The target was FabZ from Algimonas, a 3-hydroxyacyl-[acyl-carrier-protein] dehydratase of bacterial fatty acid synthesis.

Target sequence: MNYKFPLGRDAVSALLPHAPPALLVDRVLSFDGKSTHAQVDVSPEWDVFRGHFPDRPILPGVLMIEMVAQTGALIGVLGEMVTKGDFLAFTGIDKARFRLPIVPGDTLDLHAELLDVRRNIYRFKGMAVCNGARALTVEFLASPLTFDS

Starting minibinder, 67 residues: SIEDLYRFIMKVLARLMEKFGDRFYDFDDPEVRKALTAFLILFHQYEEKFKSEEDIRRYMRENMGLS

Folding the sequences together gives this model.
Amino acid sequence: MNYKFPLGRDAVSALLPHAPPALLVDRVLSFDGKSTHAQVDVSPEWDVFRGHFPDRPILPGVLMIEMVAQTGALIGVLGEMVTKGDFLAFTGIDKARFRLPIVPGDTLDLHAELLDVRRNIYRFKGMAVCNGARALTVEFLASPLTFDS
Amino acid sequence: SIEDLYRFIMKVLARLMEKFGDRFYDFDDPEVRKALTAFLILFHQYEEKFKSEEDIRRYMRENMGLS
């Protein structure tokens, strides 16, 4: 497939099985064969902010990991590393470090890079950046999962 | 529906935040890492892995320490 970047939200939605509100990547700016740069606008309308925290909305760190994991899944599709109808599904975390609180209205730059593949386990490093500063660094694992029967 | 699934998953997340409090962000803590890994697996794989709300509640008890 020959993609013309940037890929907007409709194109991203067609590449991943996630649907709003579970889809957490708004657009993909580039892909170079093993790394991709995506973005998400952190919406004040997300339900999670009603409870985390009342009067002080902060994005839960685990959802930031999910954003990067979906960016990693896009590498699998964009790089044709999985069979049509599959995606790289999250299976584990090696490391995660949270450095900045993220609030509604922030835009995150999402970076994922495929590091290694061994016995059908894909290992990624990922990062979320806000205003040029790292908010999350993470290493995580994924494996192909088929949604088509 | 996917919206019902999402609301349920957000309730699970809220319960994990309540359970761990300040520890929720400490991925060096083995208990936290296990529970949040399980949450992410649930988020990604709900339709394929779980057939009922009861299955999800069992998974929560076994993997996240939620009652």

The site on FabZ comprised a helix bearing Val62, Ile65 and Glu66, strands running through Phe90, Ile93 and Phe98, and loops around His18, Ala22 and His52. All structures and outcomes here were computed, and none was tested in the lab. Each round's substitutions were made in the best binder so far, the incumbent, and judged against it.

Round 1 combined Y6F, F43Y and H44N, and computed binding went up sharply. On the binder's second helix, Tyr43 kept the packing against target Ala22 and Glu66, reached Leu63 and added a hydrogen bond to the Ala22 backbone. Asn44 gave up the histidine's packing but hydrogen bonded to both His18 and Glu66 of FabZ. Phe6, on the first helix, touched target Pro21 and Ala22 as before. The added hydrogen bonds plausibly helped, though no substitution was isolated. All three were carried forward.

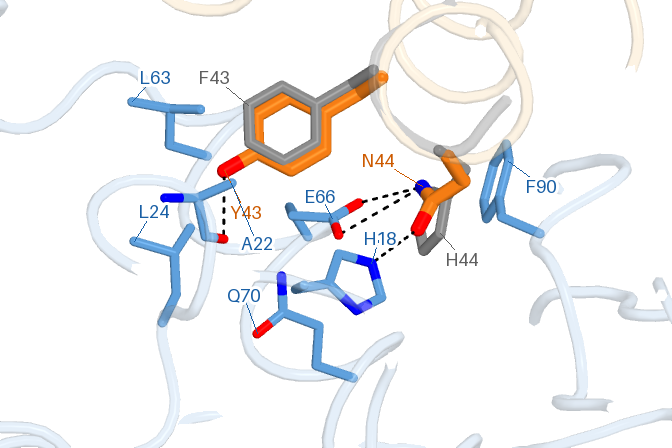
H44N and F43Y near target His18, Ala22 and Glu66, with old side chains gray, new ones orange and target residues blue. Only one of the repeated predictions is pictured each time, with dashes for its possible hydrogen bonds; some don't hold up in repeat predictions, and the text doesn't count them.

In round 2, F6V, L13I and F24W were together strongly disfavored by the calculation. The binder's smaller Val6 lost target Ala22, while Ile13 kept the leucine's partners. Binder loop residue 24 left target Val62 for His52 and Pro60, and neighboring Tyr25 lost its backbone hydrogen bond to target Gly61. The bulky tryptophan may have displaced that loop.

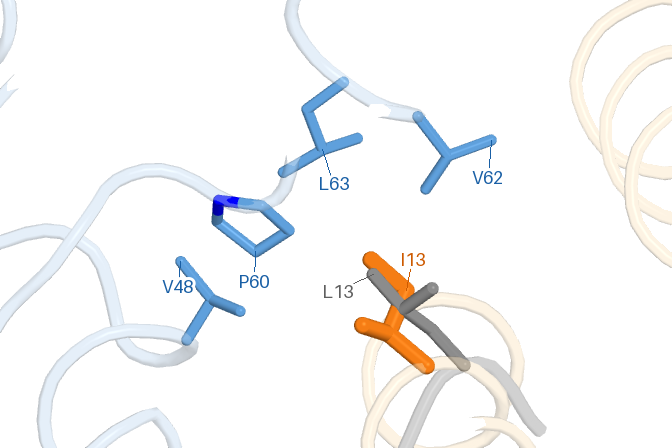
L13I beside target Pro60, Val62 and Leu63.

R33K, in round 3, was predicted to be neutral and was not kept. Lysine on the binder's second helix made the same hydrogen bonds to the backbone of target Ile93 and Asp94, losing only some packing on Asp94. Either long, positively charged donor apparently served.

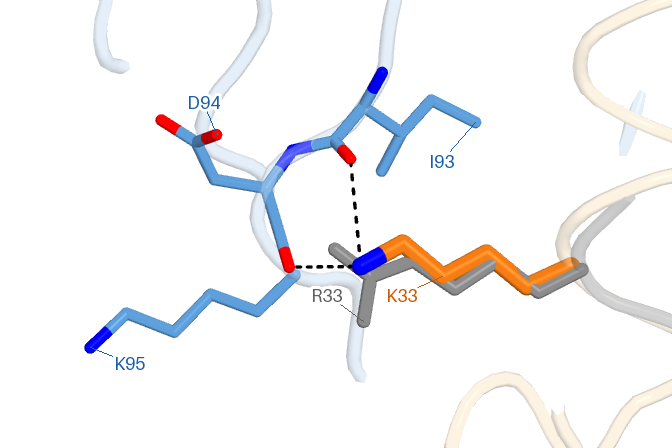
R33K beside target Ile93 and Asp94.

Computed binding fell steeply in round 4 with Y43F, N44T and M64L. No reliable complex was obtained, so there were no new contacts to read. Binder Met64 had made no consistent contact, whereas the other two substitutions removed the hydroxyl and amide facing target Ala22, His18 and Glu66, making them the likelier causes.

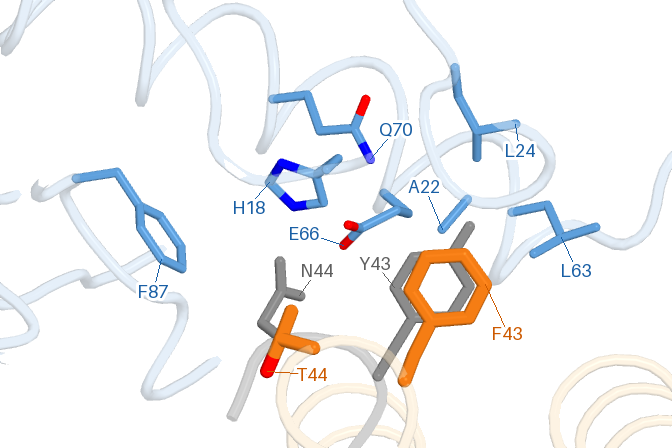
Y43F and N44T near target His18, Ala22 and Glu66.

Round 5 tried F6L alone, which was predicted to be strongly deleterious. Leucine still touched target Pro21 and Ala22, so the contacts did not explain the loss. A flat aromatic ring may simply cover proline better.

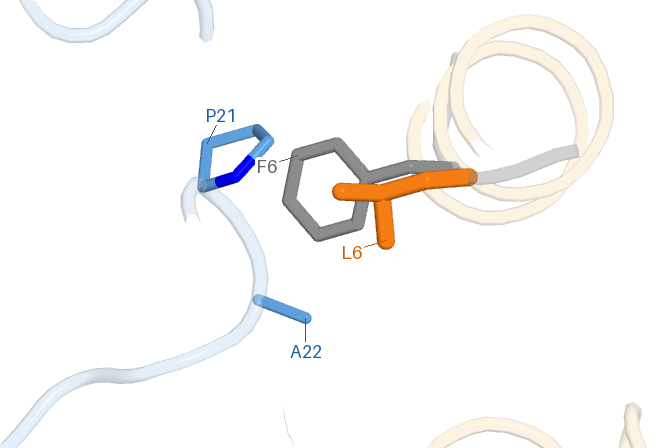
F6L against target Pro21 and Ala22.

The calculation also heavily disfavored Y25S in round 6. In the binder's loop, Tyr25 had packed against target Gly61 and Phe98 and hydrogen bonded to the Gly61 backbone. Serine retained only Phe98, probably being too short to span the gap, and binder Ile41 lost target Thr91.

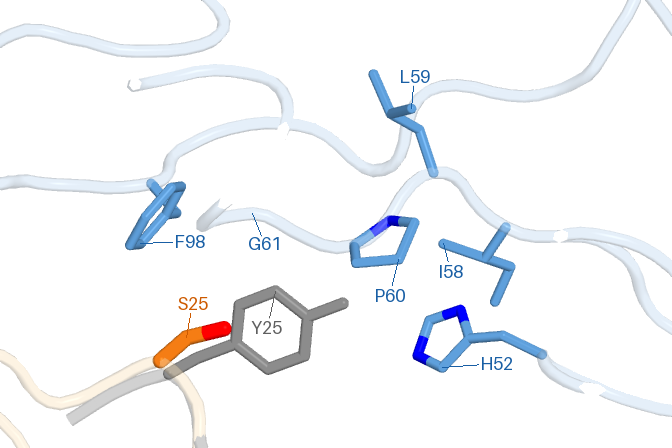
Y25S near target Gly61 and Phe98.

With Y25M, Q45A and E48V in round 7, computed binding went down. Binder Met25 lay against target Gly61, Val62 and Phe98 but made no hydrogen bond. Ala45 lost the glutamine's bond to the target Phe90 backbone and its contact with Leu145, while Val48 traded Leu145 for Phe87. A new salt bridge from binder Arg33 to target Asp94 apparently could not offset the lost backbone bonds.

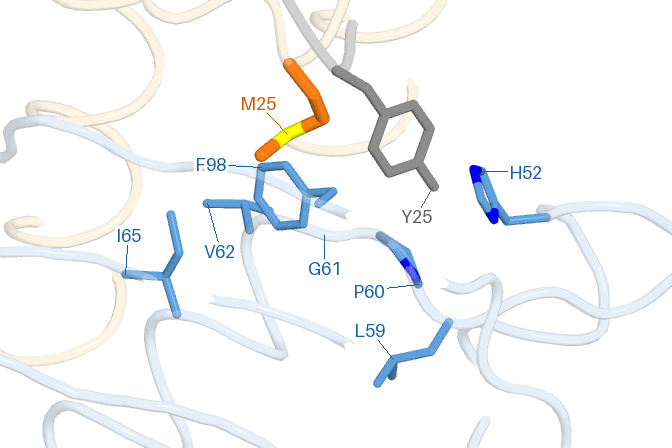
Y25M near target Gly61, Val62 and Phe98.

Round 8 brought R33I, L40K and N44L, a set predicted to be severely deleterious. No trustworthy binding pose emerged. Binder Leu40 had nestled among target Val62, Ile65, Glu66, Phe90 and Ile93, a largely greasy place to put a charge, and the other two substitutions replaced hydrogen bonding side chains with hydrocarbon. Any of them could have been responsible.

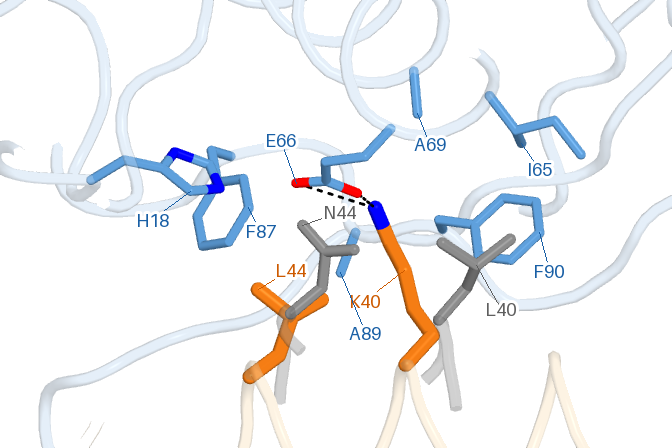
L40K and N44L near target His18, Ile65, Glu66 and Phe90.

M17L, F27L and Y43R were disfavored by the calculation in round 9. Binder Leu17 kept target His52 and Pro60, but Leu27 lost Ile65 and Ile93. The binder's Arg43 preserved the bond to target Ala22 and formed a salt bridge with Glu66 while losing Leu63. The new charge pair did not rescue a design with thinner packing.

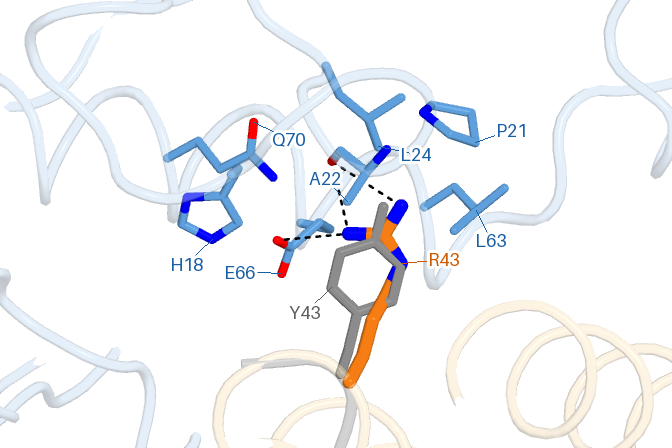
Y43R near target Ala22, Leu63 and Glu66.

In round 10, F27M raised computed binding, and this design became the incumbent. From the binder's loop, methionine kept target Ile93, Ala96 and Phe98 but lost Ile65. Binder Leu13 and Leu40 also shed contacts, with Val62 and Ile93 respectively, so contacts alone did not account for the gain. A flexible chain may have fitted the strand surface more comfortably than a ring.

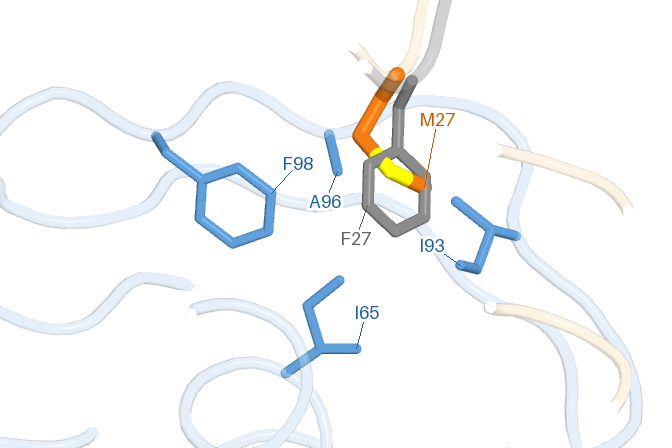
F27M among target Ile65, Ile93, Ala96 and Phe98.

Round 11 grouped M17F, L40M and Y43R, and computed binding dropped a long way. The complex could not be modelled with confidence. The substitutions disturbed packing at three places, around target His52, Val62 and Ala22, so the cause could not be assigned, although Y43R had now appeared in two losing sets.

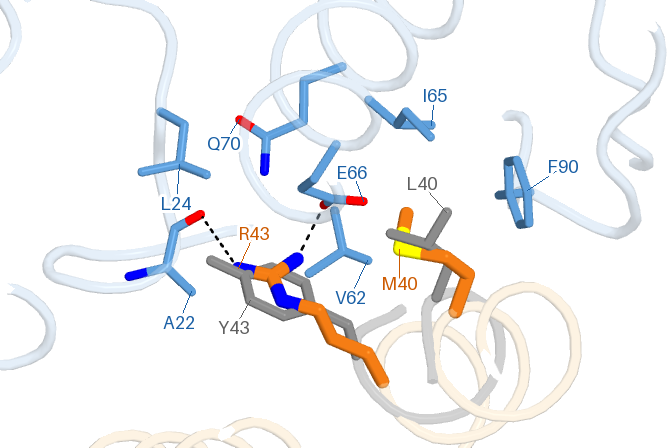
L40M and Y43R near target Ala22, Val62, Glu66 and Phe90.

N44R alone was predicted to be highly deleterious in round 12. Arginine formed a salt bridge with target Glu66, bonded to the Ala69 and Leu88 backbones and packed on Phe87 and Phe90. However, the bond to target His18 disappeared, binder Arg33 lost both its backbone bonds, and binder Met27 left target Phe98. The long side chain seemingly won local contacts by shifting the rest of the binder.

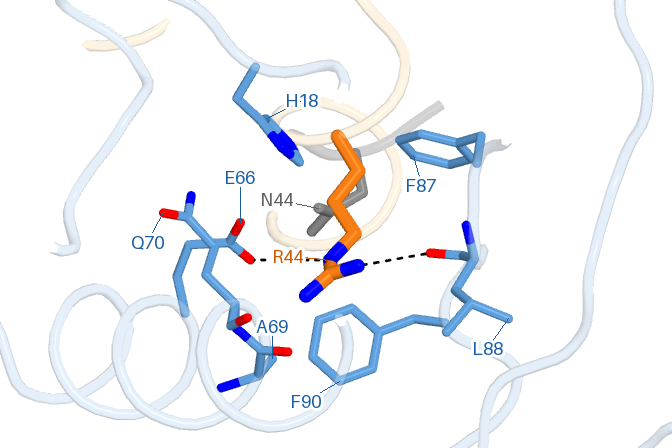
N44R near target His18, Glu66, Ala69 and Phe90.

For round 13 the substitution was F39Y, which the calculation strongly disfavored. Both rings, on the binder's second helix, rested on target Val62, leaving no visible explanation. The hydroxyl may have been buried without a partner.

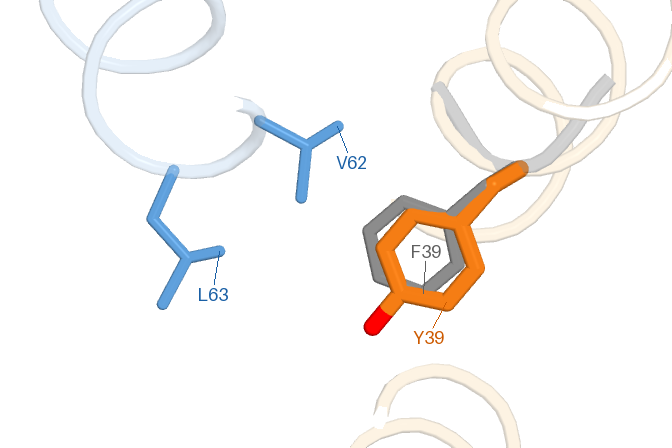
F39Y beside target Val62 and Leu63.

Computed binding went far down with L36F in round 14. On the same binder helix, the larger ring added target Ile65 and Phe98 to the existing Val62 contact, but binder Arg33 lost its bond to the target Ile93 backbone. The extra bulk may have wedged the helix away from the strand.

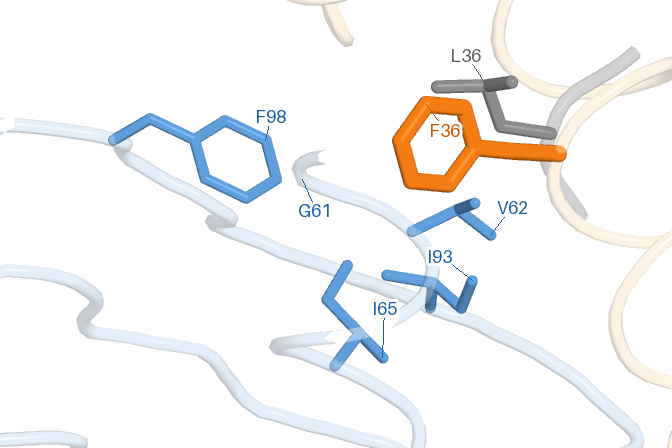
L36F near target Val62, Ile65 and Phe98.

E47P, in round 15, was predicted to be beneficial and was carried forward. The glutamate, in the loop after the binder's second helix, had no lasting target contact. Proline packed against target Phe147, and binder Tyr43 gained target His18. Proline may also have stiffened the loop.

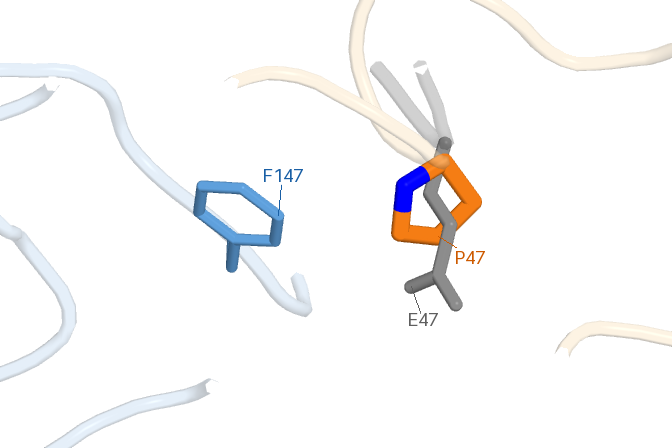
E47P beside target Phe147.

Round 16 introduced Y25N, E48A and M60R; the calculation favored them, giving a new incumbent. Binder Tyr25 had by then been packing on target Pro60, Gly61 and Phe98 without its earlier hydrogen bond. Asn25 restored that bond to the Gly61 backbone and kept Phe98. Binder Ala48 held target Leu145 but lost Phe147, and position 60, on the third helix, made no steady contact before or after. The restored bond was a plausible contributor, but was not tested alone.

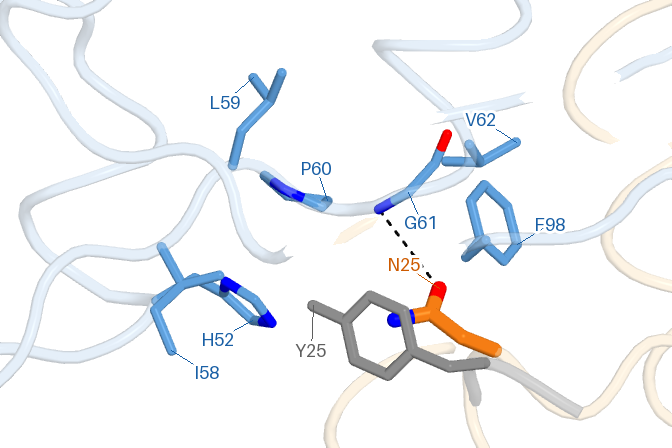
Y25N near target Pro60, Gly61 and Phe98.

In round 17, N25L, Y46P and P47A sent computed binding sharply down. Binder Leu25 touched target Gly61 and Phe98, but its side chain could not hydrogen bond. Pro46 reached target Leu145 as binder Lys49 lost it, and Ala47 gave up the proline's glancing contact with target Asp148. Both the missing bond and the relocated proline could have mattered.

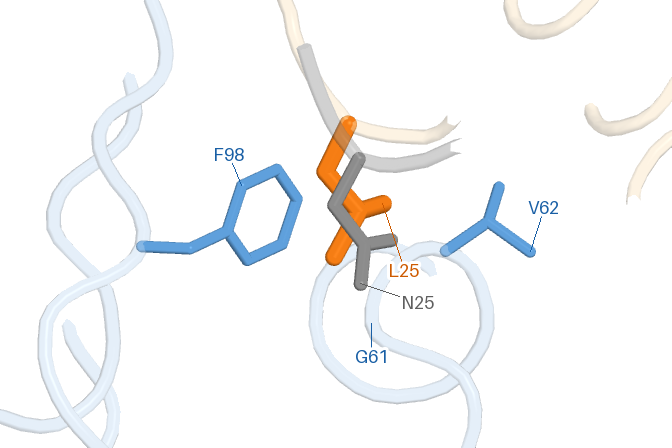
N25L near target Gly61, Val62 and Phe98.

The best design overall came from round 16. It carried Y6F, Y25N, F27M, F43Y, H44N, E47P, E48A and M60R, had a confidently modelled interface, and was predicted to bind far better than the start.

Final sequence: SIEDLFRFIMKVLARLMEKFGDRFNDMDDPEVRKALTAFLILYNQYPAKFKSEEDIRRYRRENMGLS

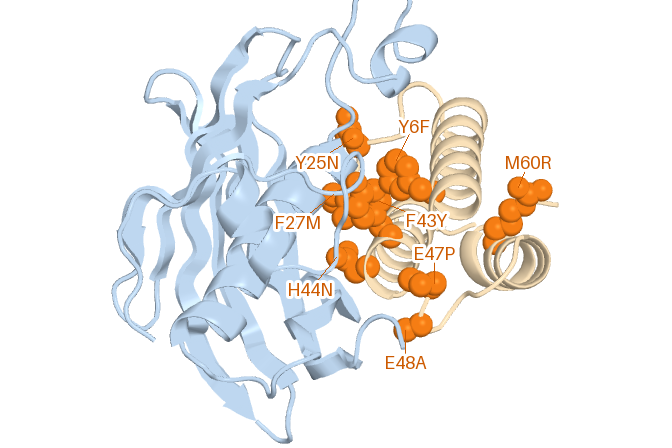
The final complex, with the target pale blue, the binder pale orange and side chains that differ from the start as orange spheres.

Against this site, the predictions favored a closely fitted hydrophobic center: binder Leu36, Phe39 and Leu40 around target Val62, Met27 on Ile93, Ala96 and Phe98, and Phe6 over Pro21. Around it they favored well-placed hydrogen bonds, mostly to FabZ's backbone: Asn25 to Gly61, arginine or lysine at 33 to Ile93 and Asp94, Tyr43 to Ala22, Gln45 to Phe90, and a compact Asn44 bridging His18 and Glu66. Proline suited binder position 47. Support for Leu40, Asn25, Tyr43 and Gln45 came only from combined substitutions and modelled contacts.

The calculations argued against aliphatic side chains at binder position 6, serine or nonpolar replacements at 25, extra bulk at 36, a hydroxyl at 39 and arginine at 44. Added contacts and salt bridges were not enough to raise predicted binding when hydrogen bonds to the target's backbone were lost.